# Shaping a nanobody interface on a pyridoxamine 5'-phosphate oxidase domain

The surface this nanobody covers combines several short helices, a strand and an exposed loop, with acidic side chains set among hydrophobic ones. It belongs to a putative pyridoxamine 5'-phosphate oxidase domain-containing protein from the Telluria group. All structures and binding effects here are computed rather than measured, and may be mistaken.

Target sequence: MSAPTLDPGQIAFMRSGVSISVASCDRNGMPQLVRAIGCRVSDDGRRVTVFVPEKKSQAVQRDIFATGAIAVAFTQPSTHRTMQLKSRDARVSALQPDDVQLVEAYRDAFVAEVGAIGFREAMVRTLLSCLPEELVALSFCPSEAYSQTPGPNAGKKLEAGE

Starting nanobody: QVQLQESGGGLVQPGGSLRLSCAASGSIFNIENMGWYRQTPGNQRELVATIFAGGFTYYADSLKGRFTISRENAENTVYLQMNSLKPEDTAIYYCKYRVQTEEGVIGRYWGQGTQVTVSS

Residues are numbered sequentially along each chain, not by an antibody scheme. Each trial alters the working design, the best one so far, and is compared with it.

## Trial 1: Val105→Leu/Arg108→Ile

In the binder's CDR3, Val105 rests against the target's Gln58 and Arg62, while Arg108 forms salt bridges with the target's Glu54 and Glu134. With both replaced, predicted affinity worsens sharply. The variant has no reliable binding geometry. Losing the salt bridges is a plausible cause, though the replacements cannot be judged separately.

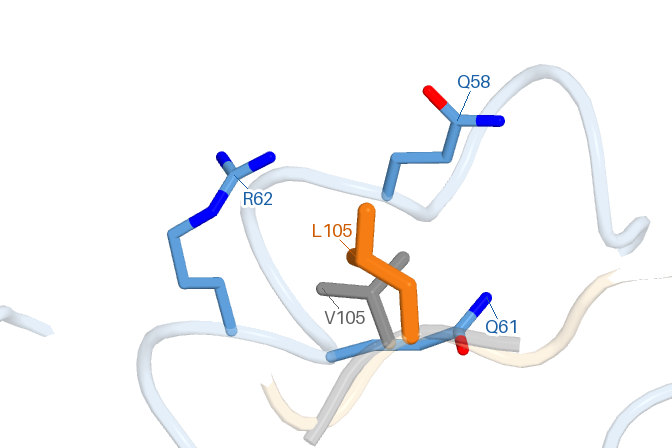
Val105→Leu beside target Gln58, Gln61 and Arg62, with the old side chain gray, the new one orange and target residues blue. Throughout, dashed lines are the polar contacts of just the one model drawn; only those that persist from model to model count as bonds in the text.

## Trial 2: Glu32→Trp/Gly104→Pro

The binder's Glu32, in CDR1, grazes the target's Ser93–Leu95 loop, and its Gly104, in CDR3, grazes the target's Gln61, Phe65 and Val92. The variant does essentially nothing to predicted binding. Trp32 covers target Val92, Ser93, Ala94 and Val136, but Pro104 makes no lasting contact and binder Ile106 loses a backbone hydrogen bond. Gains and losses may cancel, and neither replacement is kept.

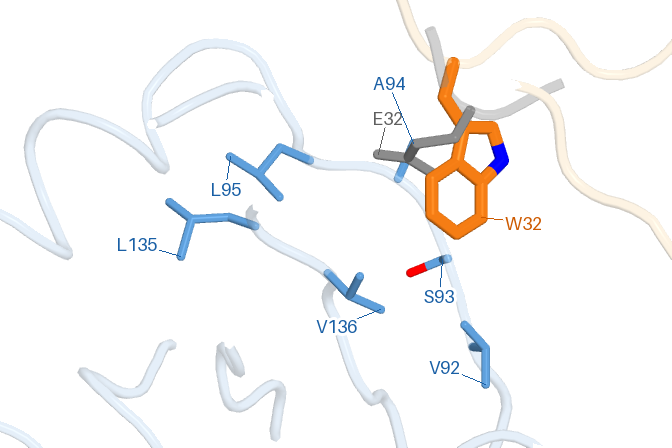
Glu32→Trp beside target Val92–Leu95, Leu135 and Val136.

## Trial 3: Glu32→Tyr

The same lightly engaged binder glutamate is now replaced alone. Tyrosine likely makes the nanobody a tighter binder, and it enters the working design. It lies against target Ala94 and hydrogen-bonds to the backbone of target Leu95. An uncharged side chain probably suits this nonpolar stretch better than an acid.

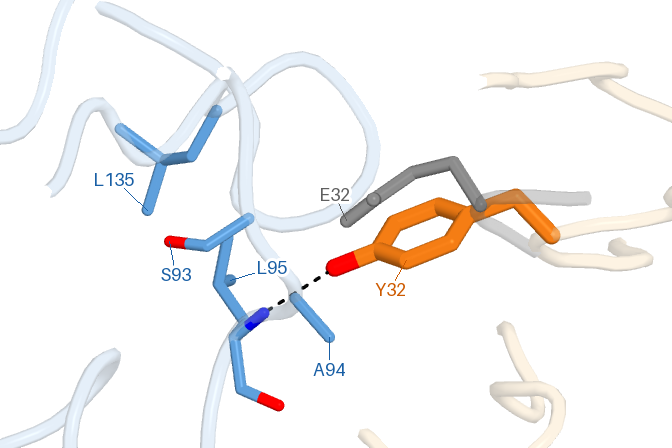
Glu32→Tyr beside target Ser93–Leu95 and Leu135.

## Trial 4: Tyr58→Phe

The binder's Tyr58, in CDR2, touches the target's Val100 and Pro132. Removing its hydroxyl amounts to a large predicted loss for binding. Phenylalanine keeps both contacts, while binder Tyr32 changes hydrogen-bond partners. A polar tip may matter near the target's Glu133, but the contacts do not explain so large an effect.

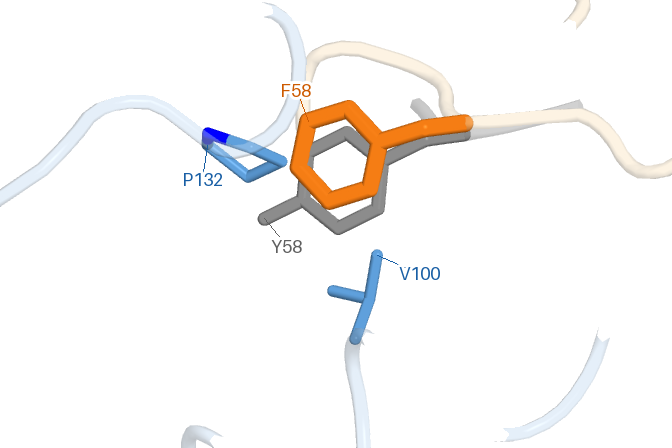
Tyr58→Phe beside target Val100 and Pro132.

## Trial 5: Asn33→Arg/Val105→Tyr

The binder's Asn33, in CDR1, hydrogen-bonds to the backbone of target Glu133. Binder Val105 now touches target Glu54 and bonds through its backbone to target Gln61. Predicted affinity falls steeply with this pair, and no dependable pose emerges. Either larger side chain could crowd the interface.

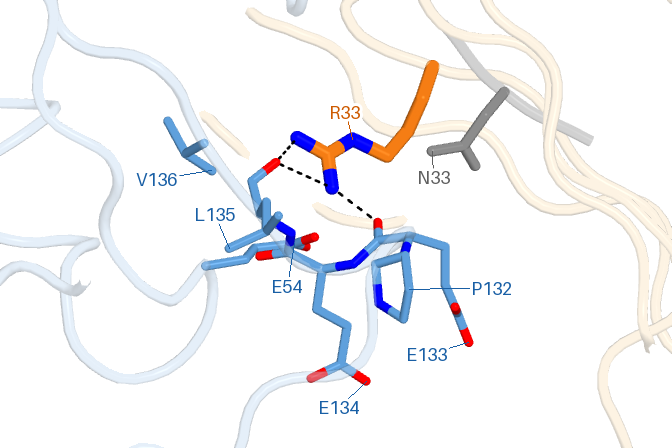
Asn33→Arg beside target Glu54 and Pro132–Val136.

## Trial 6: Phe52→Asn

The binder's Phe52, in CDR2, lies against the target's Leu95 and Glu133. The replacement leaves predicted binding about where it was, and is not kept. Asn52 has no stable partner and the nanobody shifts, giving up hydrogen bonds from its Tyr32 and Asn33 while its Phe29 reaches target Phe65. The new pose may compensate for the missing ring.

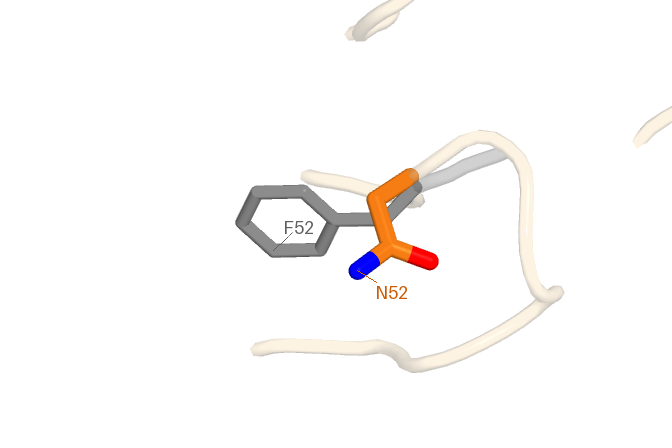
Phe52→Asn, with the old binder superimposed on the new pose and no target residue near enough to draw.

## Trial 7: Arg98→Ser

The binder's Arg98, in CDR3, forms a salt bridge with target Glu54 and hydrogen-bonds to the backbone of target Glu133 and Leu135. Serine is expected to make a much tighter binder, and it joins the working design.

Ser98 only brushes target Glu54, while binder Tyr32 settles against target Val92 and Ser93, bonding to the latter's backbone. Perhaps arginine's bulk, or the cost of stripping water from its charge, outweighed its bonds. The contacts alone do not account for the gain.

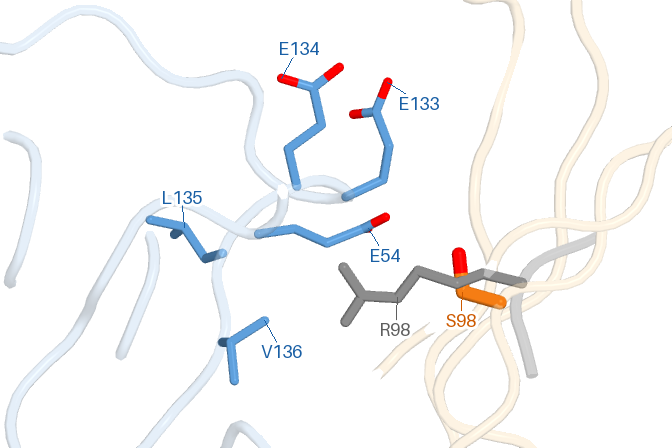
Arg98→Ser beside target Glu54 and Glu133–Val136.

## Trial 8: Phe56→Met

The binder's Phe56, in CDR2, spans the target's Leu95, Gln96 and Pro97. Methionine here is a predicted loss for binding. It retains target Leu95 and Pro97 but misses Gln96, suggesting that a flexible chain covers this loop less well than a flat ring.

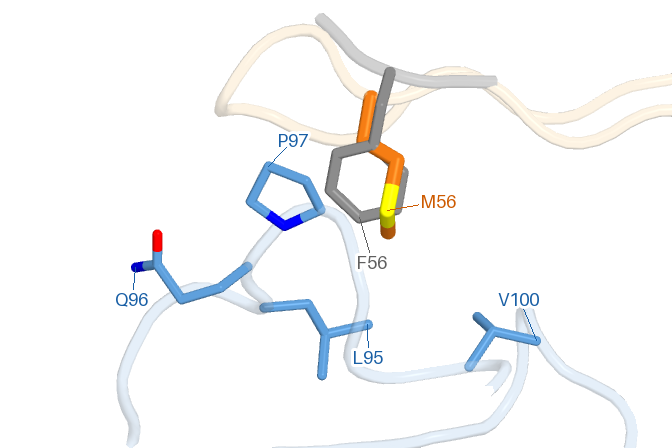
Phe56→Met beside target Leu95–Pro97 and Val100.

## Trial 9: Gly54→Ala/Tyr58→Arg

In the binder's CDR2, Gly54 has no consistent contact and Tyr58 touches target Pro132. Predicted affinity improves, and both replacements are carried forward. Arg58 keeps the proline contact and adds a salt bridge to target Glu133, which also trades a hydrogen bond from binder Tyr37 for one from binder Thr50. Ala54 skims target Leu95 and Gln96. The charge pairing is an attractive explanation, but neither replacement is tested alone.

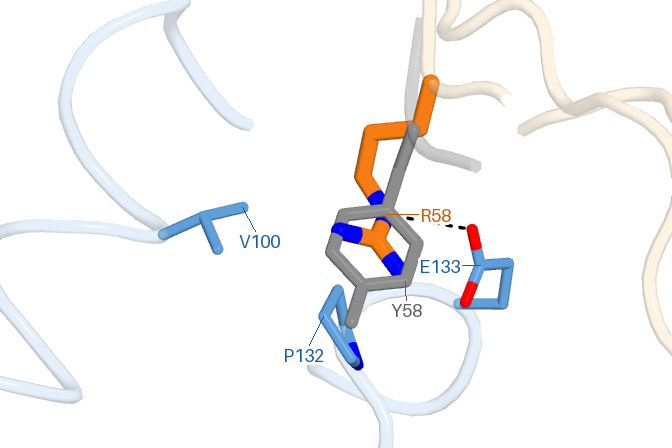
Tyr58→Arg beside target Val100, Pro132 and Glu133.

## Trial 10: Ala54→Tyr

The binder's Ala54 sits just within reach of target Leu95 and Gln96. Tyrosine reduces predicted binding. Its ring engages target Leu95, Gln96 and Pro97, yet binder Phe29, Tyr32 and Leu47 each lose a contact. Added bulk may improve the local fit while unseating other parts of the interface.

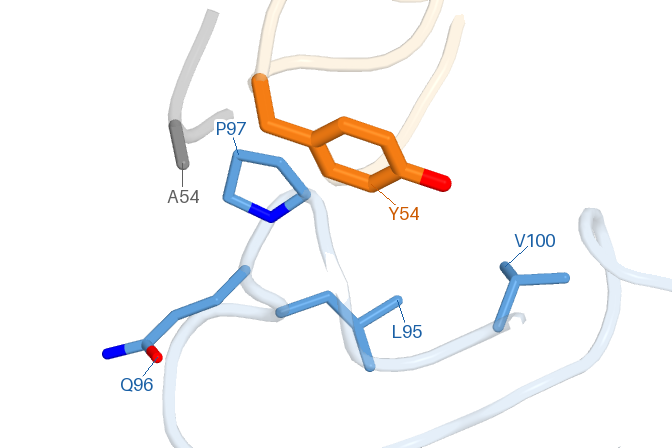
Ala54→Tyr beside target Leu95–Pro97 and Val100.

## Trial 11: Lys96→Asn/Gly107→Asn

In the binder's CDR3, Lys96 lightly touches target Glu133 and Gly107 lightly touches target Glu54. This pair likely makes a far looser binder, with no convincing placement on the target. The lysine's charge or the glycine's backbone freedom may matter more than these faint contacts suggest.

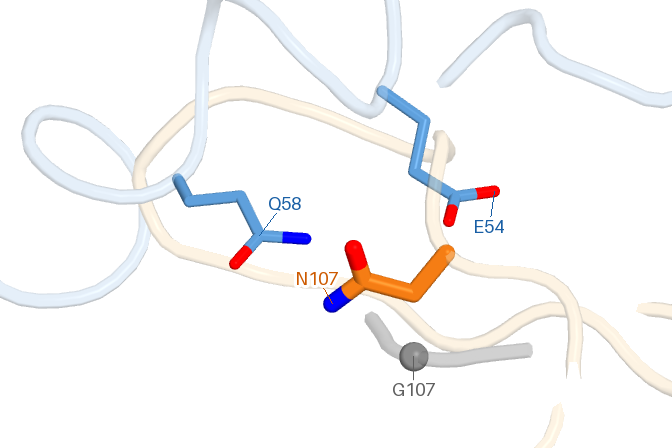
Gly107→Asn, superimposed on the earlier design's pose, beside target Glu54 and Gln58.

## Trial 12: Asn33→Gly

The binder's Asn33 still hydrogen-bonds to the backbone of target Glu133. Glycine comes out as a large predicted loss. It makes no lasting contact, so the missing hydrogen bond is a likely cause, perhaps alongside a floppier CDR1.

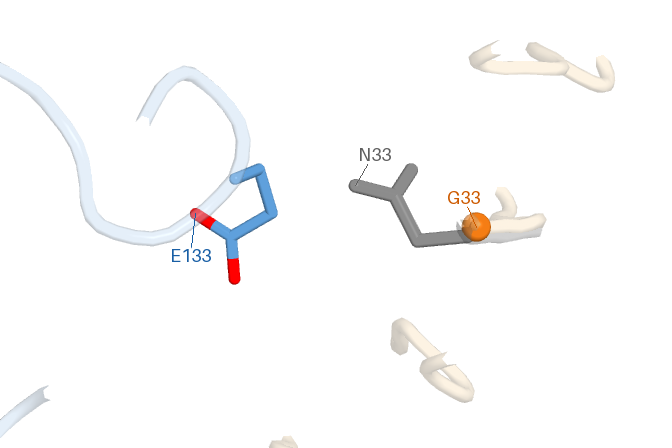
Asn33→Gly beside target Glu133.

## Trial 13: Phe52→Arg

The binder's Phe52 now rests on target Pro132 and Glu133. With arginine, predicted affinity worsens greatly. Arg52 forms no salt bridge and only grazes target Leu95, while binder Tyr32 loses its hydrogen bonds to the target's backbone. Since asparagine was tolerated earlier, the trouble may be arginine's length and unpaired charge more than the missing ring.

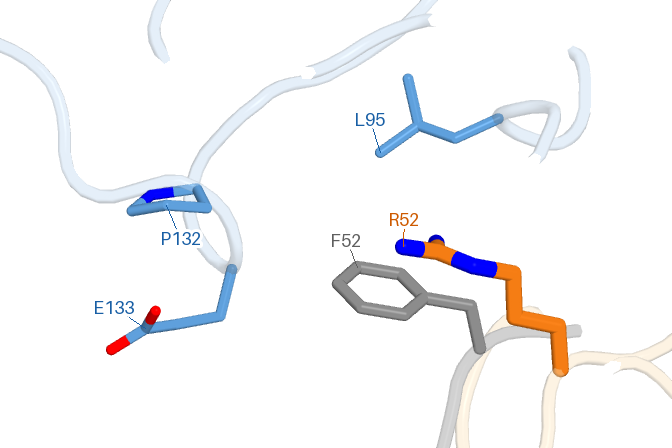
Phe52→Arg beside target Leu95, Pro132 and Glu133.

## Trial 14: Phe29→Leu/Lys96→Ser

The binder's Phe29, in CDR1, meets target Phe65, and binder Lys96 brushes target Glu133. The variant reduces predicted binding severely and cannot be placed with confidence. Both trials that remove this lysine fare badly, hinting that its charge helps, although each includes a second replacement.

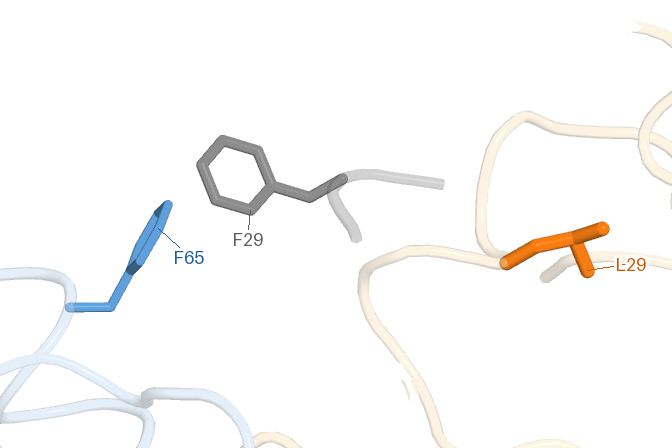
Phe29→Leu, superimposed on the earlier design's pose, beside target Phe65.

## Trial 15: Phe29→Tyr

The binder ring that meets target Phe65 now gains a hydroxyl. The result is likely neither a tighter nor a looser binder, so phenylalanine stays. Tyr29 preserves the contact, suggesting that either ring serves.

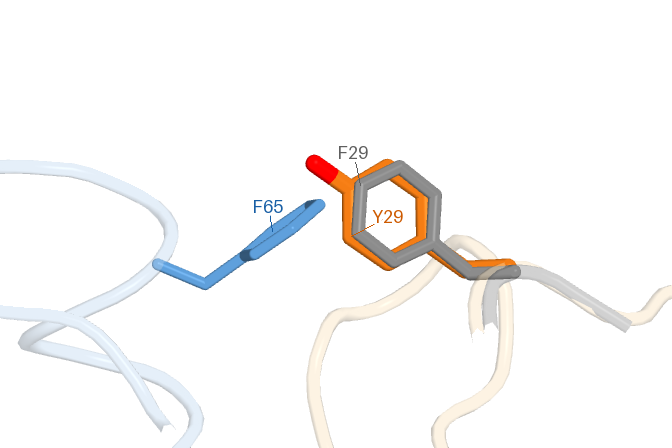
Phe29→Tyr beside target Phe65.

## Trial 16: Phe56→Gln/Arg58→Ser

The binder's Phe56 covers target Leu95–Pro97, while its Arg58 touches target Pro132 and pairs with target Glu133. Replacing both is a heavy predicted loss. Gln56 reaches only target Pro97, Ser58 disengages, and binder Asn33 loses its hydrogen bond. Reduced packing and the lost salt bridge may both contribute.

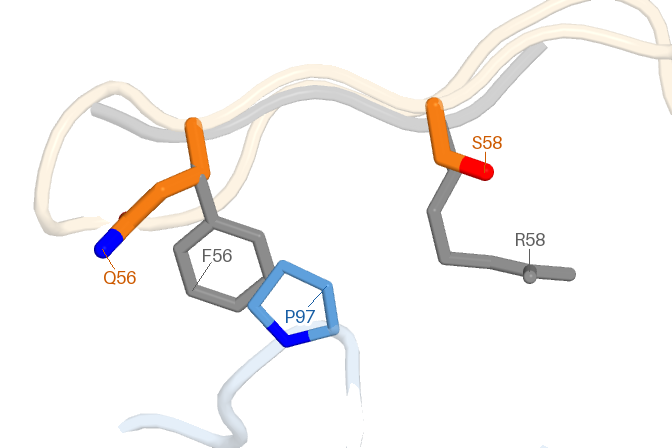
Phe56→Gln/Arg58→Ser near target Pro97, with the old binder superimposed on the new pose.

## Trial 17: Tyr32→Ile

The binder's Tyr32 lies along target Val92–Leu95 and Val136, hydrogen-bonding to the backbone of target Ser93 and Ala137. With isoleucine, predicted affinity is roughly maintained, and the working design is unchanged. Ile32 merely skims target Val92, so the contacts do not explain the tie. Tyrosine's earlier benefit may have come largely from removing the glutamate.

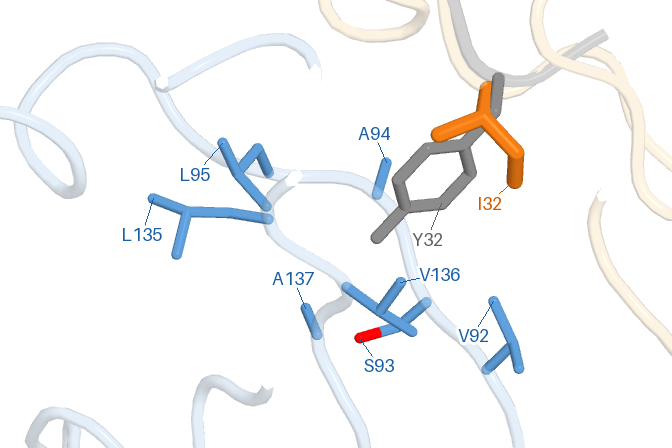
Tyr32→Ile beside target Val92–Leu95 and Leu135–Ala137.

## Trial 18: Phe56→Val

The binder's Phe56, lying across target Leu95–Pro97, is exchanged for a short, branched side chain. This reduces predicted binding. Val56 touches only target Pro97, and like methionine and glutamine it appears unable to cover the whole loop.

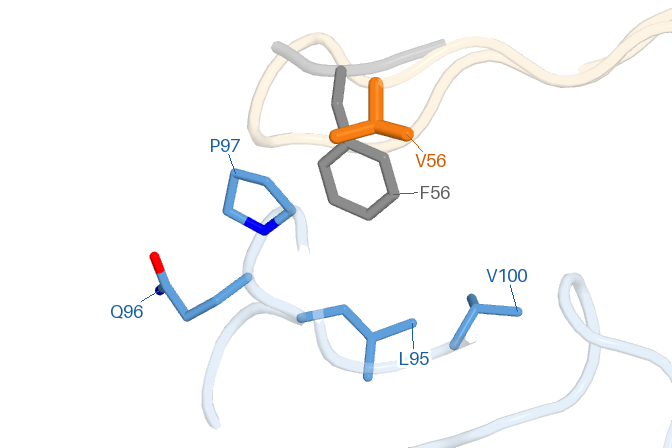
Phe56→Val beside target Leu95–Pro97 and Val100.

## What this target wants from a binder

The best design comes from trial 9 and carries Glu32→Tyr/Gly54→Ala/Tyr58→Arg/Arg98→Ser. It is predicted to bind far better than the starting nanobody, with a confidently modelled interface.

Final sequence: QVQLQESGGGLVQPGGSLRLSCAASGSIFNIYNMGWYRQTPGNQRELVATIFAAGFTRYADSLKGRFTISRENAENTVYLQMNSLKPEDTAIYYCKYSVQTEEGVIGRYWGQGTQVTVSS

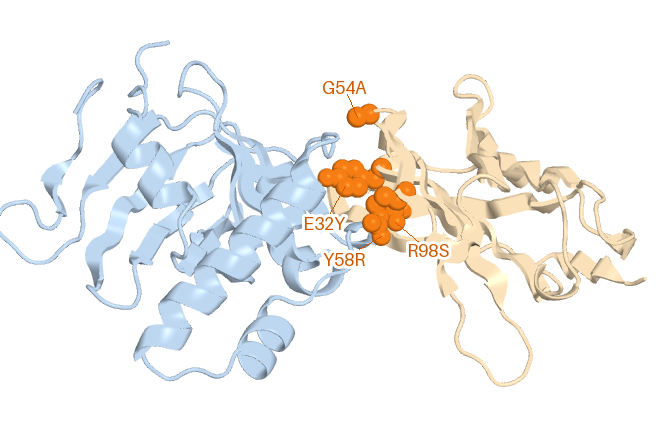
The final complex, with the target pale blue, the binder pale orange and the side chains that differ from the start as orange spheres.

The predictions favor well-placed partners for the target's acids. Binder Arg58 and Thr50 engage the target's Glu133, binder Asn33 holds that residue's backbone, and binder Arg108 pairs with target Glu54 and Glu134. Positive charge is not welcome everywhere: serine is much preferred to arginine at binder position 98, and arginine fares badly at 52.

For the nonpolar patches, the predictions favor phenylalanine at binder position 56 over target Leu95–Pro97, an aromatic ring at binder 29 against target Phe65, and an uncharged residue such as tyrosine or isoleucine at binder 32. Binder Val105 and Ile106 cover the helix bearing target Gln58 and Gln61. They and binder Lys96, Gly107 and Arg108 are best left in place, though none was replaced alone.

The predictions argue against bulk at binder position 54, glycine at 33, and a ring without a polar tip at 58. Above all, they favor judging a replacement by the whole interface, since adding contacts can accompany a loss and removing a salt bridge can accompany a gain.